Reshaping a minibinder against a tetracycline repressor-like protein

This site asks a binder to fit a helical surface where charged side chains of both signs stand among alanines, a glycine and a valine. Covering the small nonpolar residues brings the binder close to arginines and carboxylates, which resist losing their water unless they get a polar partner in return. The target is the Tetracyclin repressor-like C-terminal domain-containing protein from Actinomycetes, possibly just one domain of it, and the binder is a 63-residue minibinder.

Target sequence: MDIAFVDAELGRVCNSDAARRARFGSEAAATLHRRLGEIAAATHLADLRHVASARLRSGPPDDRFARLVSLGVYGELLVHPRDSPPVLDQNGLLDEHSVRAVIVTAITITR

Starting design: MMTIEELREDPEFRRLARQFRELAREAEENGEGDIPGLRRLFAHRLHEEFPEFSVSELERLLQ

This is the structural model for those sequences.
């Protein structure tokens, strides 16, 4: 699945091992790298649900299409489908099988 | 018709199998992995490229 970033700084940090480690520390950076690799490998957002440690879940209630992805004890990623408008399922909710690209909109570290 | 031997030598299969092994190794090193879940994720990804093989067959071929 394609991964974009909401801004160039976030993209620079996430795409560099040195920058990830400098910004977040070695342990959080390793978890972030692995989680980004799992997202990249997934065909679509629904398949990420096979990875229990990612704990894919709904984002803030005011953003019905946003999803949270766990970084374990270190924090979480906030992602949004890249398609506009997103495709909905038969219940009017996000069709996660249709999501083949996401935008990382925030990284929250809670160490 | 593609055989299992031909599949194992396919460049895309080998690339994805290598990516699976790399992520699985990292998950084991950090103790936070879900190796069975990661295997299923990659089996579904492989099924997109090789729909003639079932997800279950592809899952078994991932080492």
């Amino acid at each position: 699945m394609d991964i974009a970033f909401v801004d160039a700084e976030l993209g620079r940090v996430c795409n560099s091992d040195a920058a990830r480690r400098a910004r977040f520390g070695s342990e959080a950076a390793a978890t972030l790298h692995r989680r980004l690799g799992e997202i990249a490998a997934a065909t679509h957002l629904a398949d990420l649900r096979h990875v229990a440690s990612a704990r894919l879940r709904s984002g803030p209630p005011d953003d019905r299409f946003a999803r949270l992805v766990s970084l374990g004890v270190y924090g979480e990623l906030l992602v949004h489908p890249r398609d506009s408008p997103p495709v909905l399922d038969q219940n009017g909710l996000l069709d996660e099988h249709s999501v083949r690209a996401v935008i990382v909109t925030a990284i929250t570290i809670t160490r | 018709m593609m055989t299992i031997e031909e599949l194992r030598e396919d460049p895309e299969f080998r690339r994805l199998a290598r990516q699976f092994r790399e992520l699985a190794r990292e998950a084991e090193e950090n103790g936070e992995g879900d190796i069975p879940g990661l295997r299923r994720l990659f089996a579904h990804r492989l099924h997109e490229e090789f729909p003639e093989f079932s997800v279950s067959e592809l899952e078994r071929l991932l080492q």

All structures and changes in binding here are computed, with none measured at the bench.

At the start, the binder's third helix supplies most of the interface, helped by L23 in helix 2 and by E32 and D34 in the loop between them. Each variant is built on the running best, initially this design, and changes always refer to binder positions.

The first variant changes D to Y at position 34 and R to L at position 40. D34 rests against target A52 and hydrogen bonds to its backbone, while R40, in helix 3, lies against target H50. The pair is predicted to impair binding severely. No reliable bound arrangement emerges, so the cause is uncertain, though a bulky tyrosine seems unlikely to reproduce the aspartate's close backbone contact.

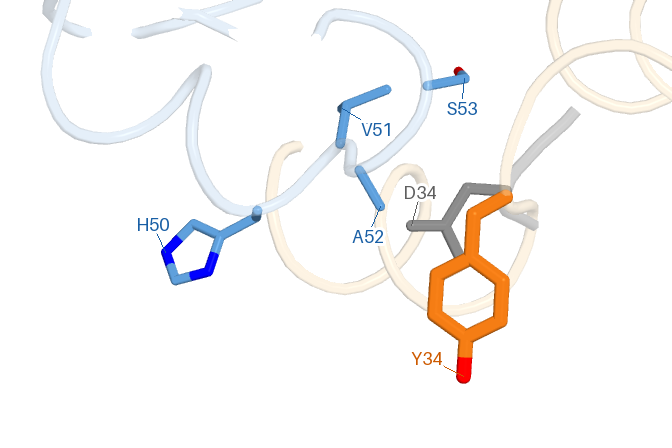
D to Y at position 34, overlaid on the earlier pose near target H50, V51, A52 and S53, with the old side chain gray, the new one orange and target residues blue. Each close-up shows one of several predicted models, with close polar atoms joined by dashes; the text counts only contacts that most of the models share.

Next come L to P at position 41 and H to R at position 44, both in helix 3. L41 sits among target E38, A42, D47 and V51; H44 touches target D47 and hydrogen bonds to target H50. This variant is predicted to destabilize the complex greatly, and the binder cannot be placed with confidence. Proline probably distorts the helix, although the arginine may contribute.

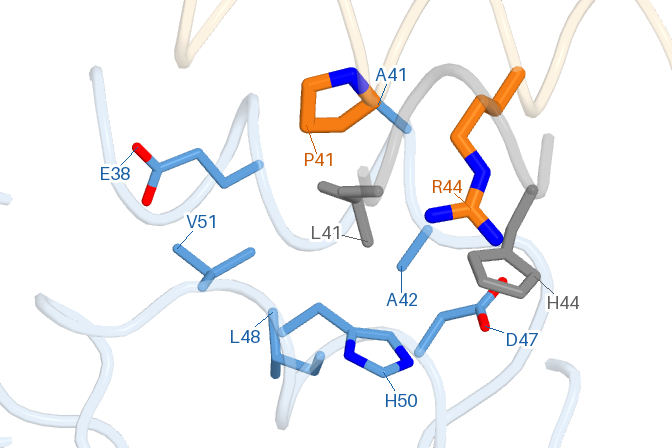
L to P at position 41 and H to R at position 44, with target E38, A42, D47, H50 and V51.

In the loop, E to L at position 32 is paired with D to F at position 34. E32 forms a salt bridge with target R34, and D34 holds the backbone of target A52. A large loss of binding is predicted, with no dependable pose. Neither new side chain can make those polar interactions, which is a plausible cause.

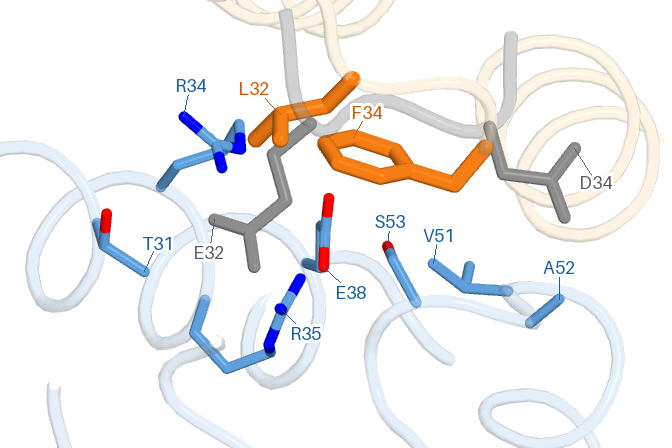
E to L at position 32 and D to F at position 34, overlaid on the earlier pose near target R34, R35 and A52.

Another variant changes D to H at position 34 and G to S at position 37. The aspartate bonds to target A52, while the glycine, in helix 3, only grazes target H50 and V51. Together they are predicted to impair binding sharply. The placement is too uncertain to read contacts from, but both side chains grow where room may be limited.

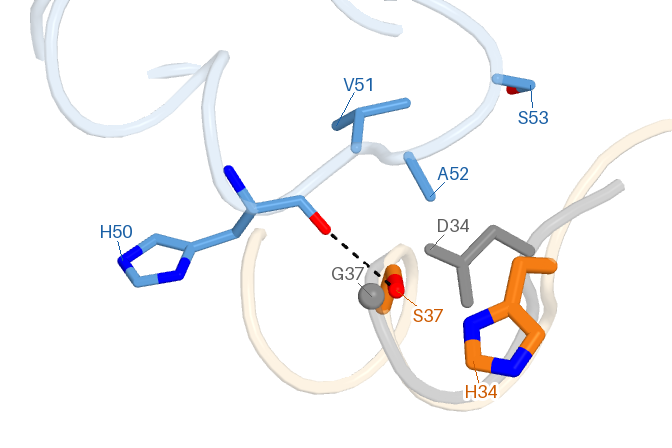
D to H at position 34 and G to S at position 37, beside target H50, V51, A52 and S53.

Helix 3 then takes L to R at position 41 and R to K at position 45. L41 is nestled near target A42 and V51, whereas R45 just brushes target A41 and T43. The complex is predicted to be strongly destabilized, and no convincing pose remains. Burying a charge in the leucine's place seems a likelier cause than the conservative lysine.

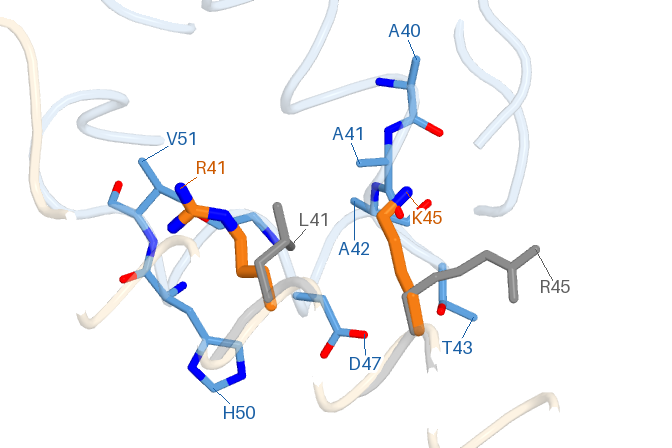
L to R at position 41 and R to K at position 45, overlaid on the earlier pose near target A41, A42, T43, D47 and V51.

E to H at position 32 and D to M at position 34 replace the loop's partners for target R34 and A52. These changes are predicted to impair binding heavily, again leaving the binder without a trustworthy position. Since two different pairs of replacements behave alike, the loop probably needs at least one of its carboxylates.

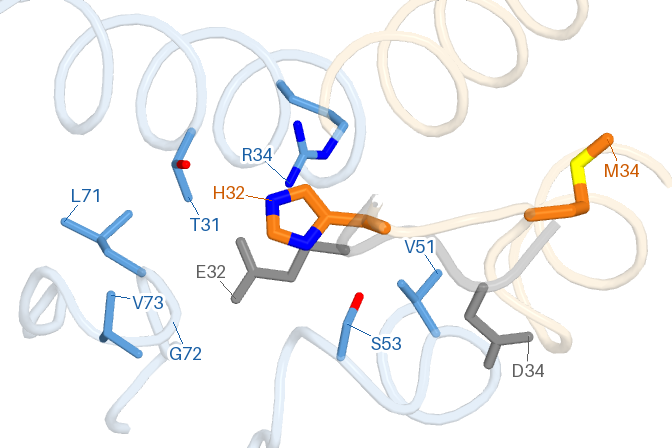
E to H at position 32 and D to M at position 34, overlaid on the earlier pose near target T31, R34, V51 and S53.

The next variant changes F to M at position 42 and H to Q at position 44. In helix 3, F42 covers target A41 and H44 meets target D47 and H50. The result is predicted to destabilize the complex substantially. M42 hardly reaches A41, Q44 keeps D47 but loses H50, and binder L23 slips off target R34 and E38. Looser packing may be responsible, but the two changes cannot be separated.

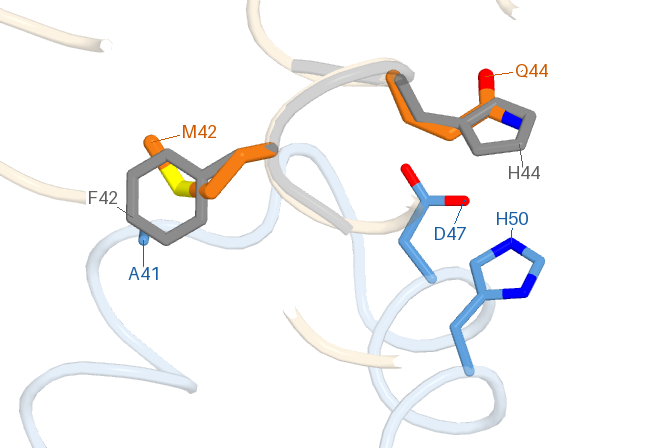
F to M at position 42 and H to Q at position 44, with target A41, D47 and H50.

Q to M at position 19 comes with E to H at position 48. Q19, in helix 2, has no persistent target contact, and E48, in helix 3, forms a salt bridge with target R100. This combination is predicted to improve binding and becomes the running best. M19 settles on target A40 and A41, while H48 trades the salt bridge for contact with target T43. The added packing may outweigh the lost ion pair, though either change could be responsible.

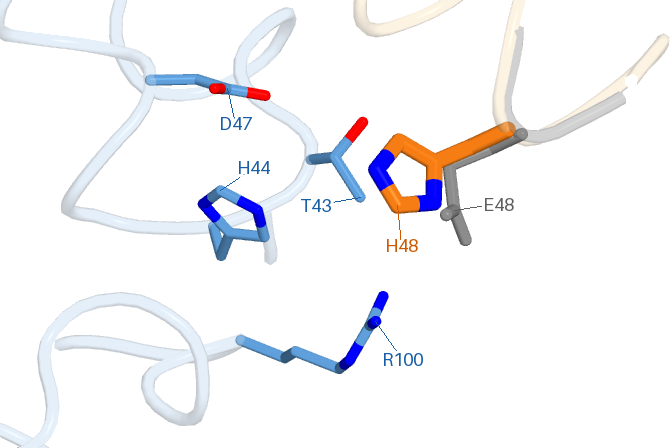
E to H at position 48, with target T43, H44, D47 and R100.

On that background come E to S at position 26 and H to D at position 44. E26, in helix 2, skims target H33 and R34; binder H44 touches target D47 and hydrogen bonds to H50. The variant is predicted to stabilize the complex, and both changes carry forward. S26 hydrogen bonds to R34, including through a backbone contact. D44 keeps a hydrogen bond to H50 but puts a negative charge beside D47. The serine's new bonding may more than offset that repulsion.

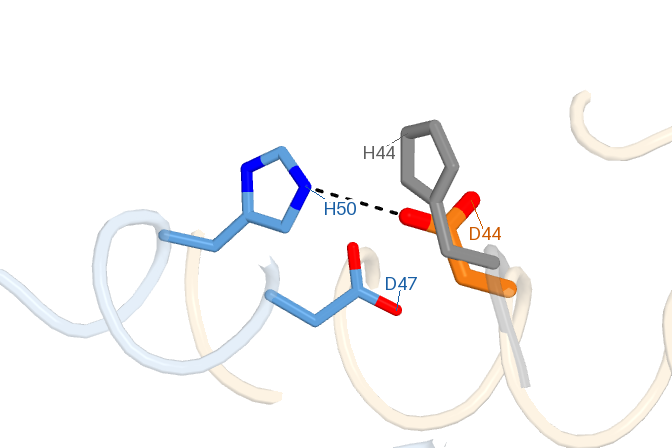
H to D at position 44, beside target D47 and H50.

M to E at position 19 is then combined with S to G at position 54. M19 now lies over target G37 and A41, and S54, in a loop, has no steady partner on the target. Binding is predicted to be essentially unchanged, so the running best stands. Neither new residue makes a lasting target contact, which suggests that the methionine's packing is dispensable, unless the glycine somehow compensates.

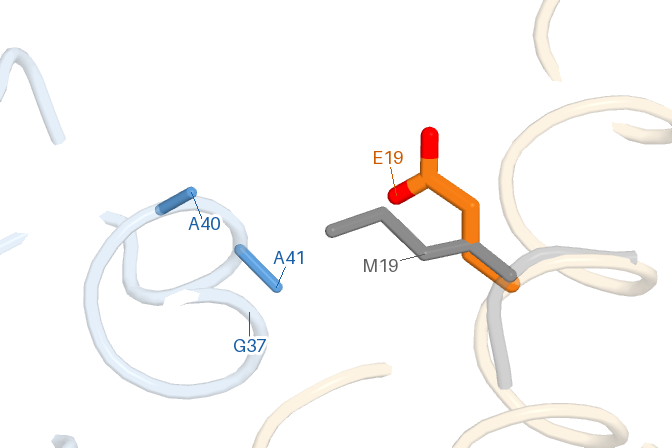
M to E at position 19, with target G37, A40 and A41.

The following variant changes N to D at position 30 and G to A at position 37. N30, in helix 2, lightly touches target A30 and R34, as binder G37 does target H50 and V51. The pair is predicted to impair binding greatly. D30 gains a salt bridge with R34, but the loop loses hydrogen bonds from E32 to target S53 and from D34 to the backbone of target A52. The added methyl may displace the loop, or the new charge may draw R34 into a less useful position.

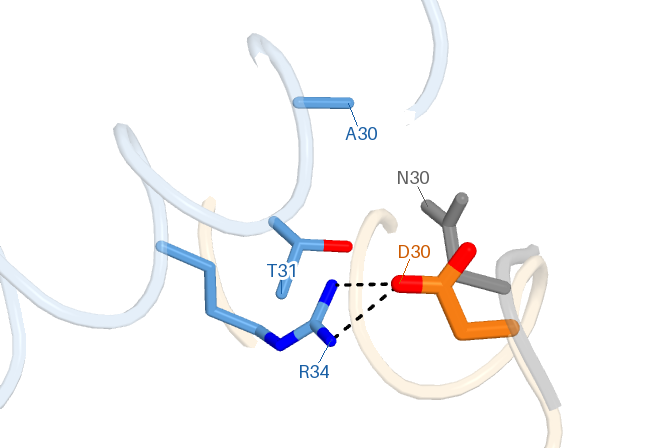
N to D at position 30, with target A30, T31 and R34.

M to Q at position 19 and S to E at position 26 restore two starting residues. M19 covers target G37 and A41, and S26 hydrogen bonds to target R34. The reversal is predicted to destabilize the complex. Q19 has no stable contact, E26 merely brushes target H33 and R34, and binder L41 loses target V51. Given the earlier tolerance of glutamate at position 19, losing the serine is the likelier cause.

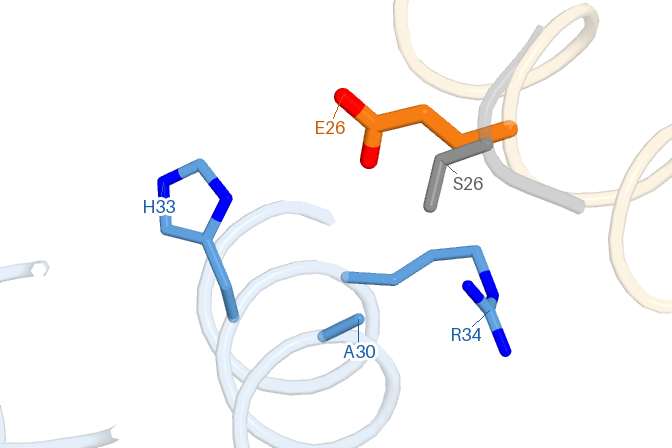
S to E at position 26, with target A30, H33 and R34.

Helix 2 next receives M to Y at position 19 and A to T at position 27. The methionine rests on target G37 and A41, and the alanine is just within reach of target R34. These changes are predicted to impair binding. Y19 retains only G37, T27 grazes target R34 and E38, and the backbone hydrogen bond between binder S26 and R34 disappears. A branched threonine could disturb its neighbor, though the tyrosine may also fit poorly.

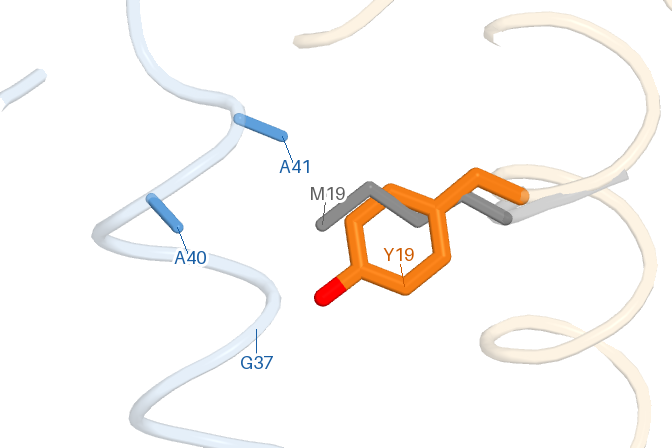
M to Y at position 19, with target G37, A40 and A41.

N to A at position 30 is paired with D to L at position 44. N30 makes glancing contact with target A30 and R34; D44 hydrogen bonds to target H50 while sitting beside the like-charged D47. This variant is predicted to improve binding and takes over as the running best. L44 lies against D47 and H50, and binder A30 only skims R34. Binder S26 now also nestles against R34, and L41 regains target E38 and D47, although some other contacts lapse. Relief of charge repulsion is a reasonable explanation, and both new residues also favor helices.

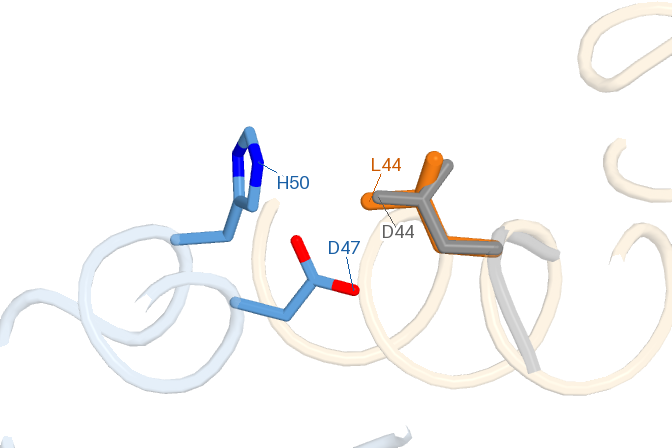
D to L at position 44, beside target D47 and H50.

From there, a variant changes M to Q at position 19 and E to F at position 32. M19 covers target G37 and A41. E32 by now forms salt bridges with target R34 and R35, touches S53 and sits near the like-charged E38. The changes are predicted to destabilize the complex severely. Q19 makes no steady contact, F32 leans on R34 without pairing its charge, and binder D34 shifts close to target E38. The lost salt bridges probably matter most.

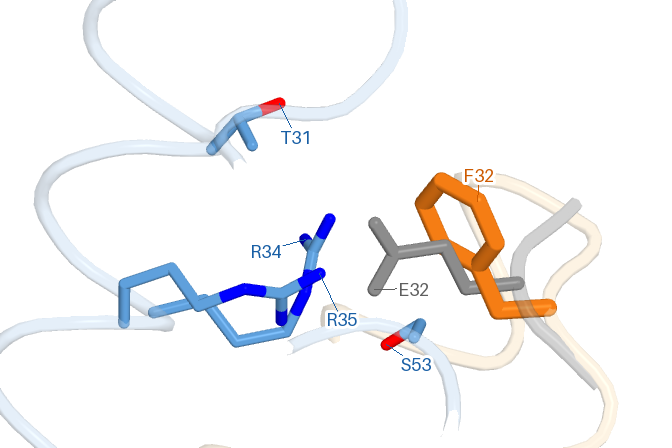
E to F at position 32, with target T31, R34, R35 and S53.

L to A at position 23 comes with G to A at position 37. L23 lies against target R34 and G37, while the binder's own G37 brushes target H50 and V51. Weaker binding is predicted. A23 scarcely reaches R34, A37 grazes H50, and binder D34 loses both its contact with target V51 and its bond to the A52 backbone. That bond also vanishes in the other variant with A37, which suggests crowding, although the shorter side chain at position 23 may cost something too.

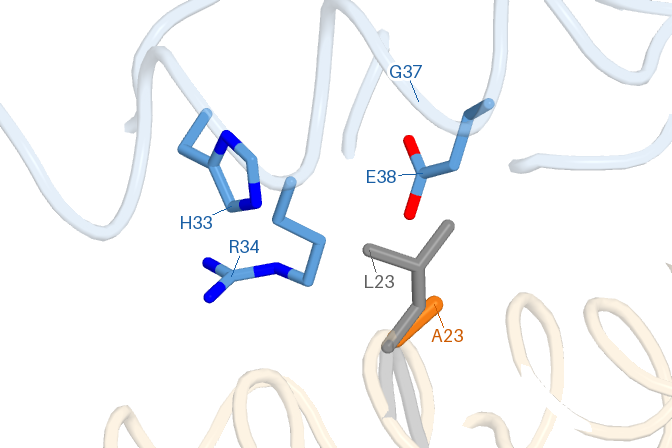
L to A at position 23, with target H33, R34, G37 and E38.

The best design overall carries Q to M at position 19, E to S at position 26, N to A at position 30, H to L at position 44 and E to H at position 48. Together these are predicted to improve binding greatly over the start, with a confidently modelled interface.

Final design: MMTIEELREDPEFRRLARMFRELARSAEEAGEGDIPGLRRLFALRLHHEFPEFSVSELERLLQ

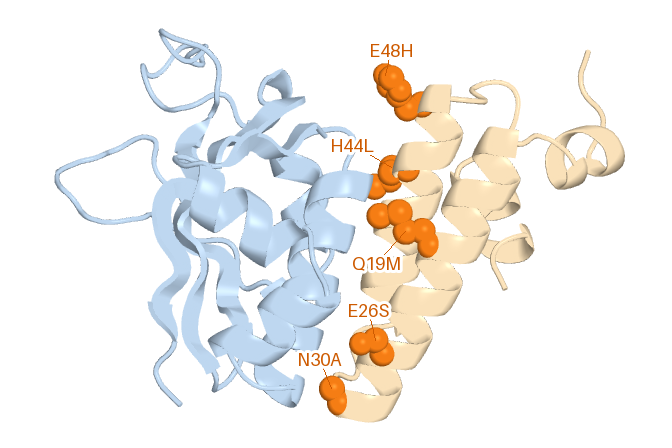
The whole final complex, with the target pale blue, the binder pale orange and side chains that differ from the start as orange spheres.

The predictions favor an acidic loop beside a largely nonpolar helical face, though every change comes in a pair, so individual roles are inferred. In the loop, they favor glutamate at position 32 to meet target R34 and R35, and aspartate at position 34 to hold the backbone of target A52. In helix 3, they favor glycine at position 37, leucine at position 41 against target A42 and V51, and leucine at position 44 against target D47 and H50. Binder L38, R40, F42, R45 and H48 complete that face. In helix 2, leucine at position 23 and a small hydrogen-bonding serine at position 26 suit target R34, while the case for M19 and A30 in the binder is less clear.

The same predictions argue against replacing the loop's carboxylates, putting proline or arginine at position 41, enlarging position 37, or trimming the nonpolar side chains at positions 23 and 42. They also favor preserving the loop's fit over adding a salt bridge at the edge of the site.